# Fitting a helical minibinder to a Microbulbifer hydrolase

A tryptophan, with its broad indole ring, marks one end of a largely nonpolar site on an alpha/beta fold hydrolase from an unclassified Microbulbifer. The binder has 63 residues and meets this target with two helices. All structures and effects described here come from computation, not experiment.

Target sequence: MIQEFFQARDGKKLSFRWLPCDESDLVLVCMHGSTFSSQWYLMFGRMVHRNGISVCLPDWRGHGKSEGVPGDLDYSDQLQDDLADLLKHLKKEGLRPLFLEGTARDHWLHLNICTYMAVKILQAFLR

Starting binder, the first lead: MDKEKAIKALKLIIKLLYEFEKFVVENGKKTGMTEEQIKELQKILKGMVEIAKFMIEVIKSES

Predicted structure:
Amino acid sequence: MIQEFFQARDGKKLSFRWLPCDESDLVLVCMHGSTFSSQWYLMFGRMVHRNGISVCLPDWRGHGKSEGVPGDLDYSDQLQDDLADLLKHLKKEGLRPLFLEGTARDHWLHLNICTYMAVKILQAFLR
Amino acid sequence: MDKEKAIKALKLIIKLLYEFEKFVVENGKKTGMTEEQIKELQKILKGMVEIAKFMIEVIKSES
């Protein structure tokens, strides 16, 4: 598992853990909320990787190895923009990302954002 | 086609989410998880399954 970074549009360095599968251009981009143990999240990522899909496990801005301060957003859609910048980074590498995010019901805002972004990414993948 | 590749991948991911949920239910307490933590993780995994199923339906509707 490799620690990788990309630059968000505001210049902050954001991180993701990377499990490459050289035989496929498909990438599962998987995020989880704070209530989900990192051990279980990584274990699921390793299961997906063993089945021939590259896995990208990003850290939200201000969390993990990503720069910034937790909850310190400059504008309301900044997390959506961070995800878009990550996906652009992956697409530049010739990859085709599929995005899933798992969060508890009480983190409804993140679930709605991730569902919307998952659909947009899928639609771009089809084109 | 790209649609078939995406559907196949999403179906595999759904299968792995169910397998992971089963693993968590069977082994979670052995690793120190409480019953409440296991239930919380199950909710998260079930939510991810529903998103992946919705993505498959989006692909089919764009055909």

## 1. p.Met55Phe/p.Glu62Ala

In the binder's second helix, Met55 rests on target Leu122 and Glu62 hydrogen-bonds to target Gln123. The variant is predicted to perform worse than the current lead. Phe55 moves to target Phe99, Ala118 and Ile121, while Ala62 cannot make the hydrogen bond. Either change could be responsible.

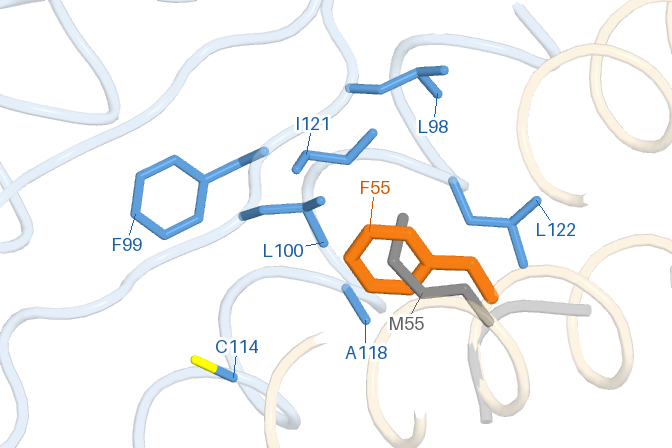
p.Met55Phe near target Phe99, Ala118, Ile121 and Leu122, with the old side chain gray, the new one orange and target residues blue. The close-ups each come from a single predicted structure, whose polar contacts are dashed; the text goes by what most predictions agree on, which may be fewer bonds.

## 2. p.Leu41Met

Binder Leu41, in the second helix, lies against target Phe36 and Trp40. With methionine here, the predicted hold tightens, and this becomes the current lead. The partners are unchanged, so the flexible, sulfur-bearing chain may simply fit their rings better.

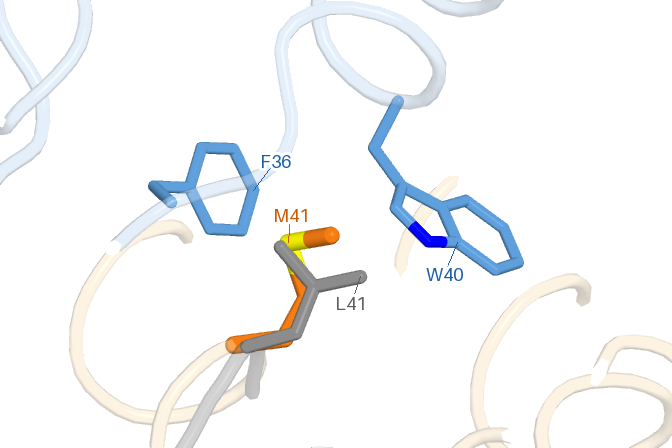
p.Leu41Met beside target Phe36 and Trp40.

## 3. p.Met48Ile/p.Ala52Glu/p.Met55Arg

Binder Met48 contacts target Leu100 and Gly102, Ala52 grazes Leu100, and Met55 meets Leu122. Modelled binding appears greatly diminished. The binder shifts, Ile48 finds no steady partner, and Arg55 hydrogen-bonds to the backbone of target Phe99. Two new charges on a nonpolar face may contribute.

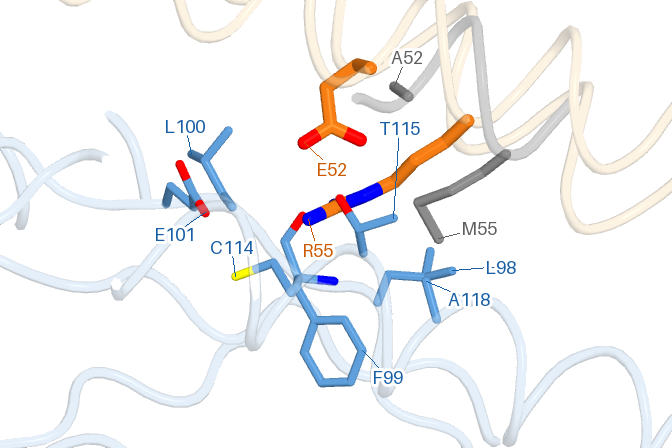
p.Ala52Glu and p.Met55Arg near target Phe99, Leu100 and Glu101.

## 4. p.Leu16Asn/p.Phe23Val

On the binder's first helix, Leu16 sits against target Met47, Val48 and Asn51, and Phe23 against Trp40 and Met43. The pair is predicted to be highly detrimental. No reliable pose emerges, perhaps because both changes remove nonpolar surface.

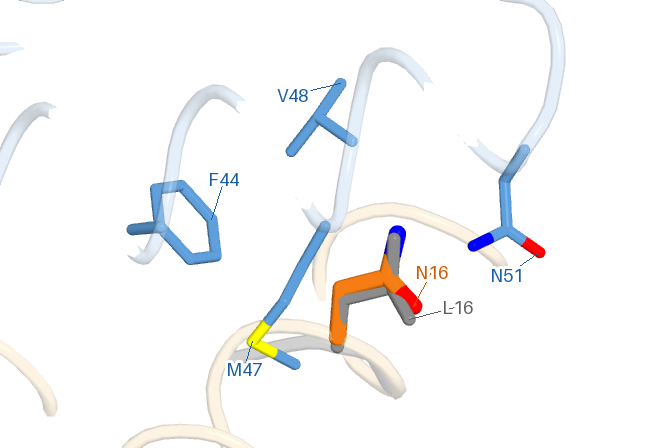
p.Leu16Asn, overlaid on the earlier pose, near target Met47, Val48 and Asn51.

## 5. p.Leu16Met

Binder Leu16, facing target Met47, Val48 and Asn51, now changes alone. The computed grip loosens sharply. Met16 keeps the same partners, so contacts explain little, although binder Ile13 leaves target Leu28. Leucine's particular shape may matter here.

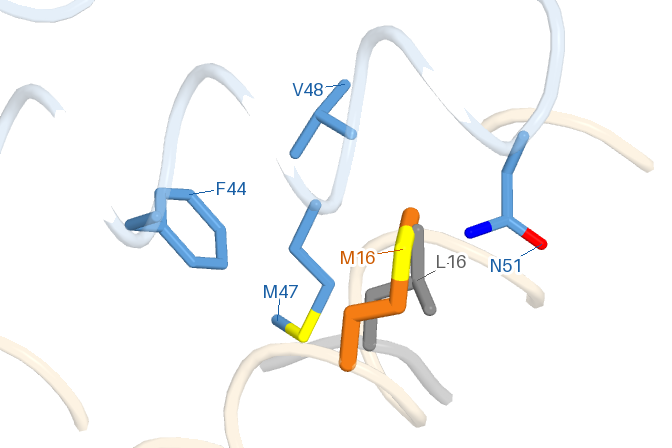
p.Leu16Met among target Phe44, Met47, Val48 and Asn51.

## 6. p.Glu62Ser

Binder Glu62, near the C-terminus, hydrogen-bonds to target Gln123. With serine, the design is expected to bind worse. Ser62 only brushes target Leu126 and, though polar, is probably too short to reach the glutamine.

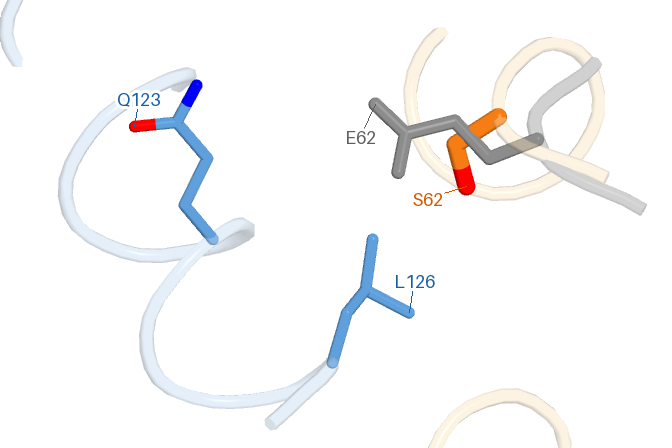
p.Glu62Ser near target Gln123 and Leu126.

## 7. p.Ala52Asp

Binder Ala52 makes slight contact with target Leu100. The variant's predicted performance falls below the current lead's. Asp52 lands near target Glu101, and the two negative charges probably repel.

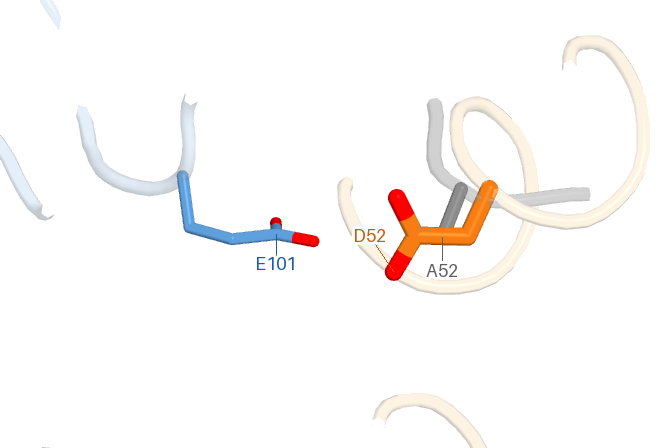
p.Ala52Asp beside target Glu101.

## 8. p.Ala9Val/p.Glu40Lys/p.Phe54Val

Binder Ala9 skims target Leu26 and Ile53, Glu40 leans on Ala104, and Phe54 on Val119. With these changes, the predicted hold stays about the same, and the current lead is retained. Val9 packs more fully on both neighbors, Lys40 keeps its partner, and Val54 moves to target Thr115. Gains and losses may cancel.

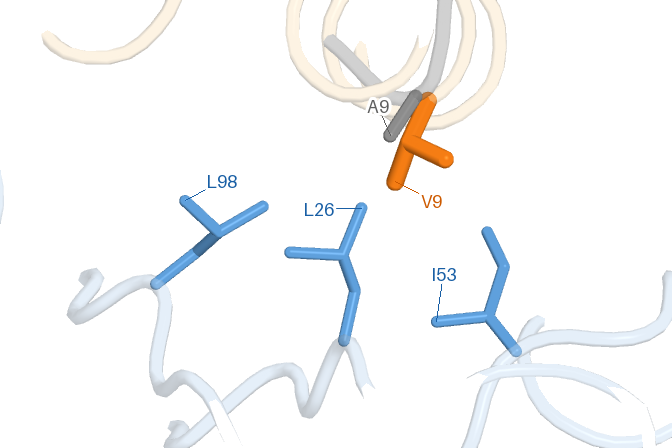
p.Ala9Val near target Leu26, Ile53 and Leu98.

## 9. p.Ile59Lys

Binder Ile59 lies on target Leu122 and Leu126. With lysine present, modelled binding appears diminished. Lys59 still contacts Leu126 and hydrogen-bonds to its backbone, but that apparently does not repay the lost packing on Leu122.

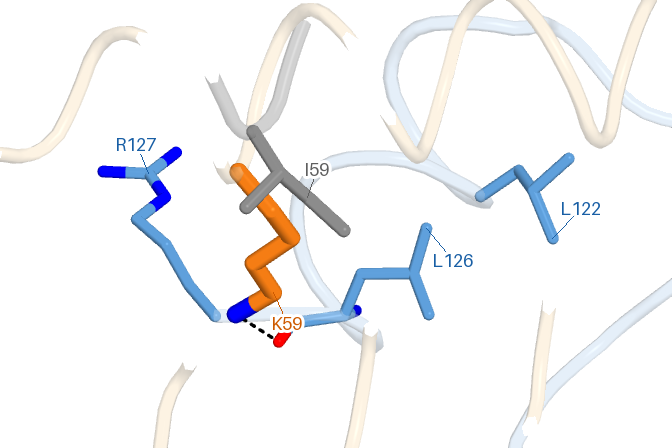
p.Ile59Lys near target Leu122, Leu126 and Arg127.

## 10. p.Ile13Leu/p.Glu19Phe/p.Ile44Met

Binder Ile13 contacts target Leu28 and Ile53, Glu19 grazes Met47, and Ile44 nestles against Phe36 and the Gly102–Ala104 loop. The combination is predicted to harm binding severely. With no trustworthy pose, contacts cannot show why.

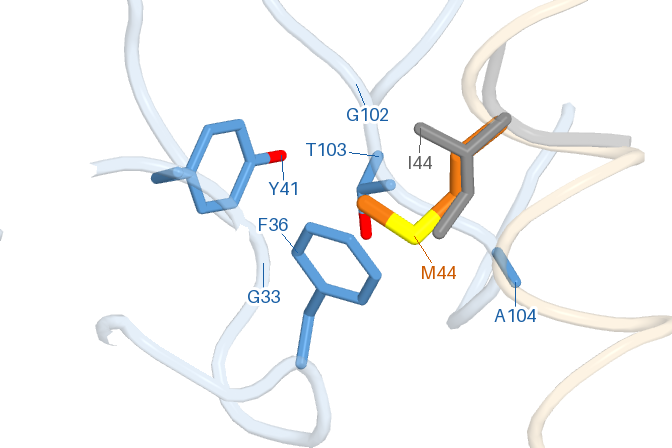
p.Ile44Met, overlaid on the earlier pose, near target Phe36, Tyr41 and Gly102–Ala104.

## 11. p.Leu16Ile/p.Leu17Gln/p.Met55Phe

Binder Leu16 meets target Met47, Val48 and Asn51, Leu17 meets Phe44, and Met55 meets Leu122. The computed grip becomes much looser, and the binder cannot be placed reliably. Altered branching at binder position 16 and a polar amide at 17 are plausible causes, though neither is isolated.

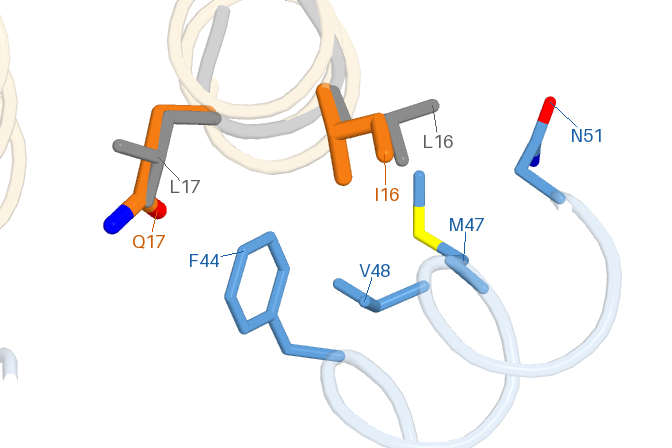
p.Leu16Ile and p.Leu17Gln, overlaid on the earlier pose, near target Phe44, Met47, Val48 and Asn51.

## 12. p.Phe20Val

Binder Phe20 spans target Trp40, Met43, Phe44 and Met47. With valine, the design is expected to bind far worse. Val20 loses Trp40 while keeping the others, and probably underfills the space the ring occupied.

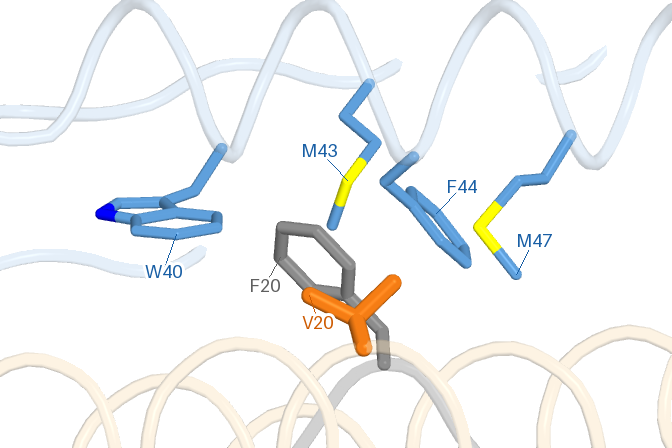
p.Phe20Val among target Trp40, Met43, Phe44 and Met47.

## 13. p.Ile13Arg

Binder Ile13 rests on target Leu28 and Ile53. This variant is predicted to perform far worse than the current lead. No dependable pose is found; a long, charged side chain probably sits poorly among these nonpolar residues.

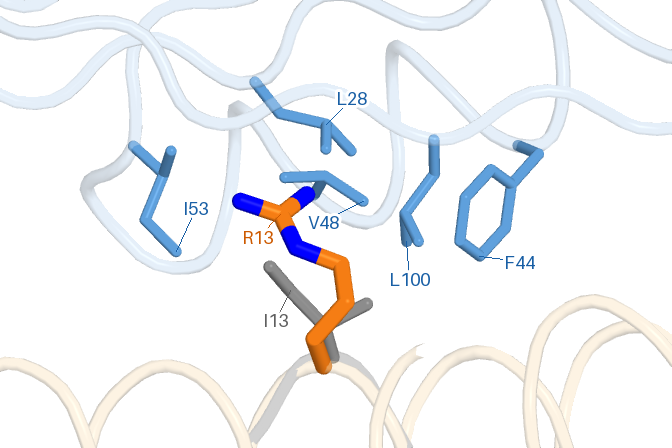
p.Ile13Arg, overlaid on the earlier pose, near target Leu28, Val48 and Ile53.

## 14. p.Leu17Phe/p.Glu19Tyr/p.Ile44Phe

Binder Leu17 contacts target Phe44, Glu19 brushes Met47, and Ile44 lies against Phe36 and Gly102–Ala104. Together, the changes greatly loosen the predicted hold. The added rings may crowd the interface, but without a credible pose that is conjecture.

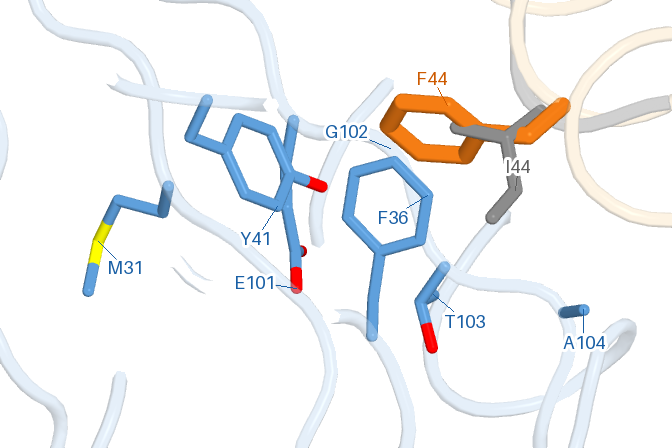
p.Ile44Phe, overlaid on the earlier pose, near target Phe36, Tyr41 and Gly102–Ala104.

## 15. p.Gly28Val

Binder Gly28, late in the first helix, just reaches target Trp40. With valine present, modelled binding appears greatly diminished. Val28 has no steady target contact, and contacts hardly explain the drop. A branched side chain might disturb the binder's nearby turn.

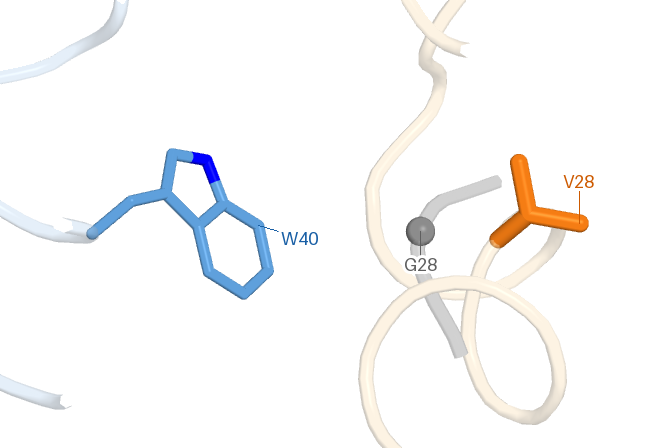
p.Gly28Val near target Trp40.

## 16. p.Asp2Pro/p.Ile44Glu

Binder Asp2 has no steady partner, while Ile44 contacts target Phe36 and Gly102–Ala104. The pair is predicted to be beneficial and gives the new current lead. Glu44 retains that packing and adds hydrogen bonds to target Tyr41 and the backbone of Gly33. Pro2 stays clear of the target, making the glutamate the likelier cause, although it is not tested alone.

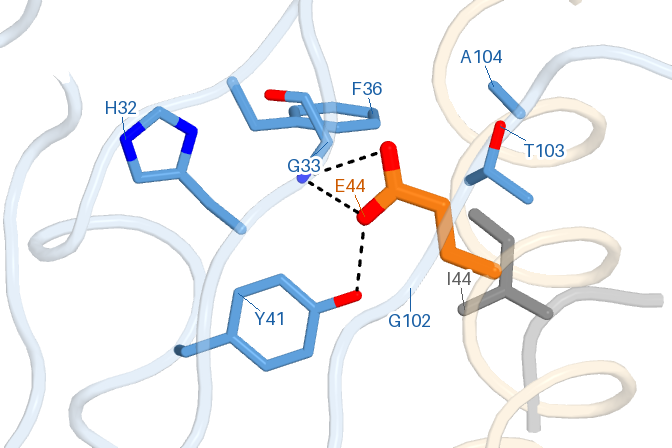
p.Ile44Glu among target Gly33, Phe36, Tyr41 and Gly102–Ala104.

## 17. p.Ala9Val/p.Leu12Val/p.Phe54Ile

Binder Ala9 skims target Leu26 and Ile53, Leu12 contacts Asn51, and Phe54 lies on Thr115 and Val119. The computed grip tightens, and all three changes enter the current lead. Val9 packs against Leu26, Val12 keeps Asn51, and Ile54 only brushes its partners, while binder Val58 gains target Val119. The fit may be closer overall, but no single change can be credited.

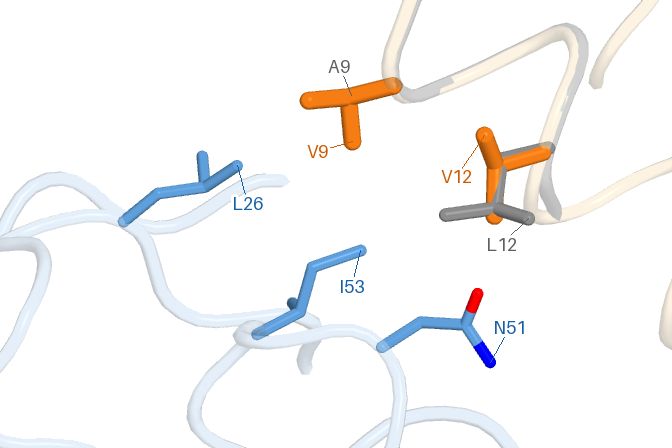
p.Ala9Val and p.Leu12Val near target Leu26, Asn51 and Ile53.

## 18. p.Leu17Ile/p.Glu44Leu

Binder Leu17 meets target Phe44, and binder Glu44 hydrogen-bonds to target Gly33 and Tyr41. With both changes, the design is expected to bind far worse. Ile17 and Leu44 keep their packing partners, but those hydrogen bonds vanish, as does one between binder Glu40 and target Thr35. This suggests the polar contacts matter, though Ile17 may share the blame.

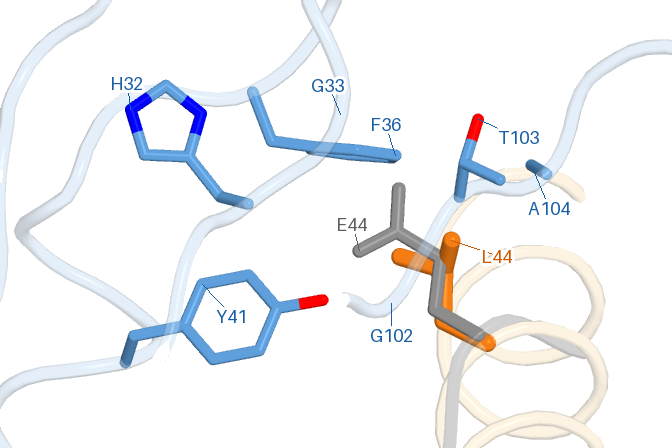
p.Glu44Leu among target Gly33, Phe36, Tyr41 and Gly102–Ala104.

## The resulting binder

Design 17 is the best overall, with a confidently modelled interface and far better predicted binding than the start. It carries p.Asp2Pro/p.Ala9Val/p.Leu12Val/p.Leu41Met/p.Ile44Glu/p.Phe54Ile.

Final sequence: MPKEKAIKVLKVIIKLLYEFEKFVVENGKKTGMTEEQIKEMQKELKGMVEIAKIMIEVIKSES

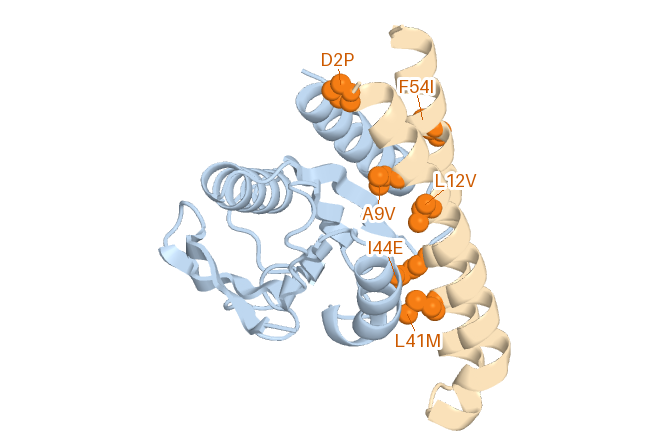
The final complex, with the target pale blue, the binder pale orange and side chains that differ from the start as orange spheres.

## What this target wants

On the binder's first helix, the predictions favor closely fitted nonpolar side chains: Ile13 on target Leu28, Leu16 on Met47 and Val48, and the large ring of Phe20 on Met43, Phe44 and Met47. Binder Leu17 and Phe23 also look worth keeping, though they change only alongside other positions.

On the second helix, they favor Met41 against target Phe36 and Trp40, and nonpolar residues at binder positions 48, 51, 55, 58 and 59. Polar groups appear useful where they reach a partner, as binder Glu44 does with target Gly33 and Tyr41, and binder Glu62 with target Gln123.

The predictions argue against a positive charge at binder positions 13 or 59, an acid at 52 beside target Glu101, shortening Phe20 or Glu62, and replacing Gly28 with valine. Even a conservative swap can be costly, as methionine at position 16 suggests.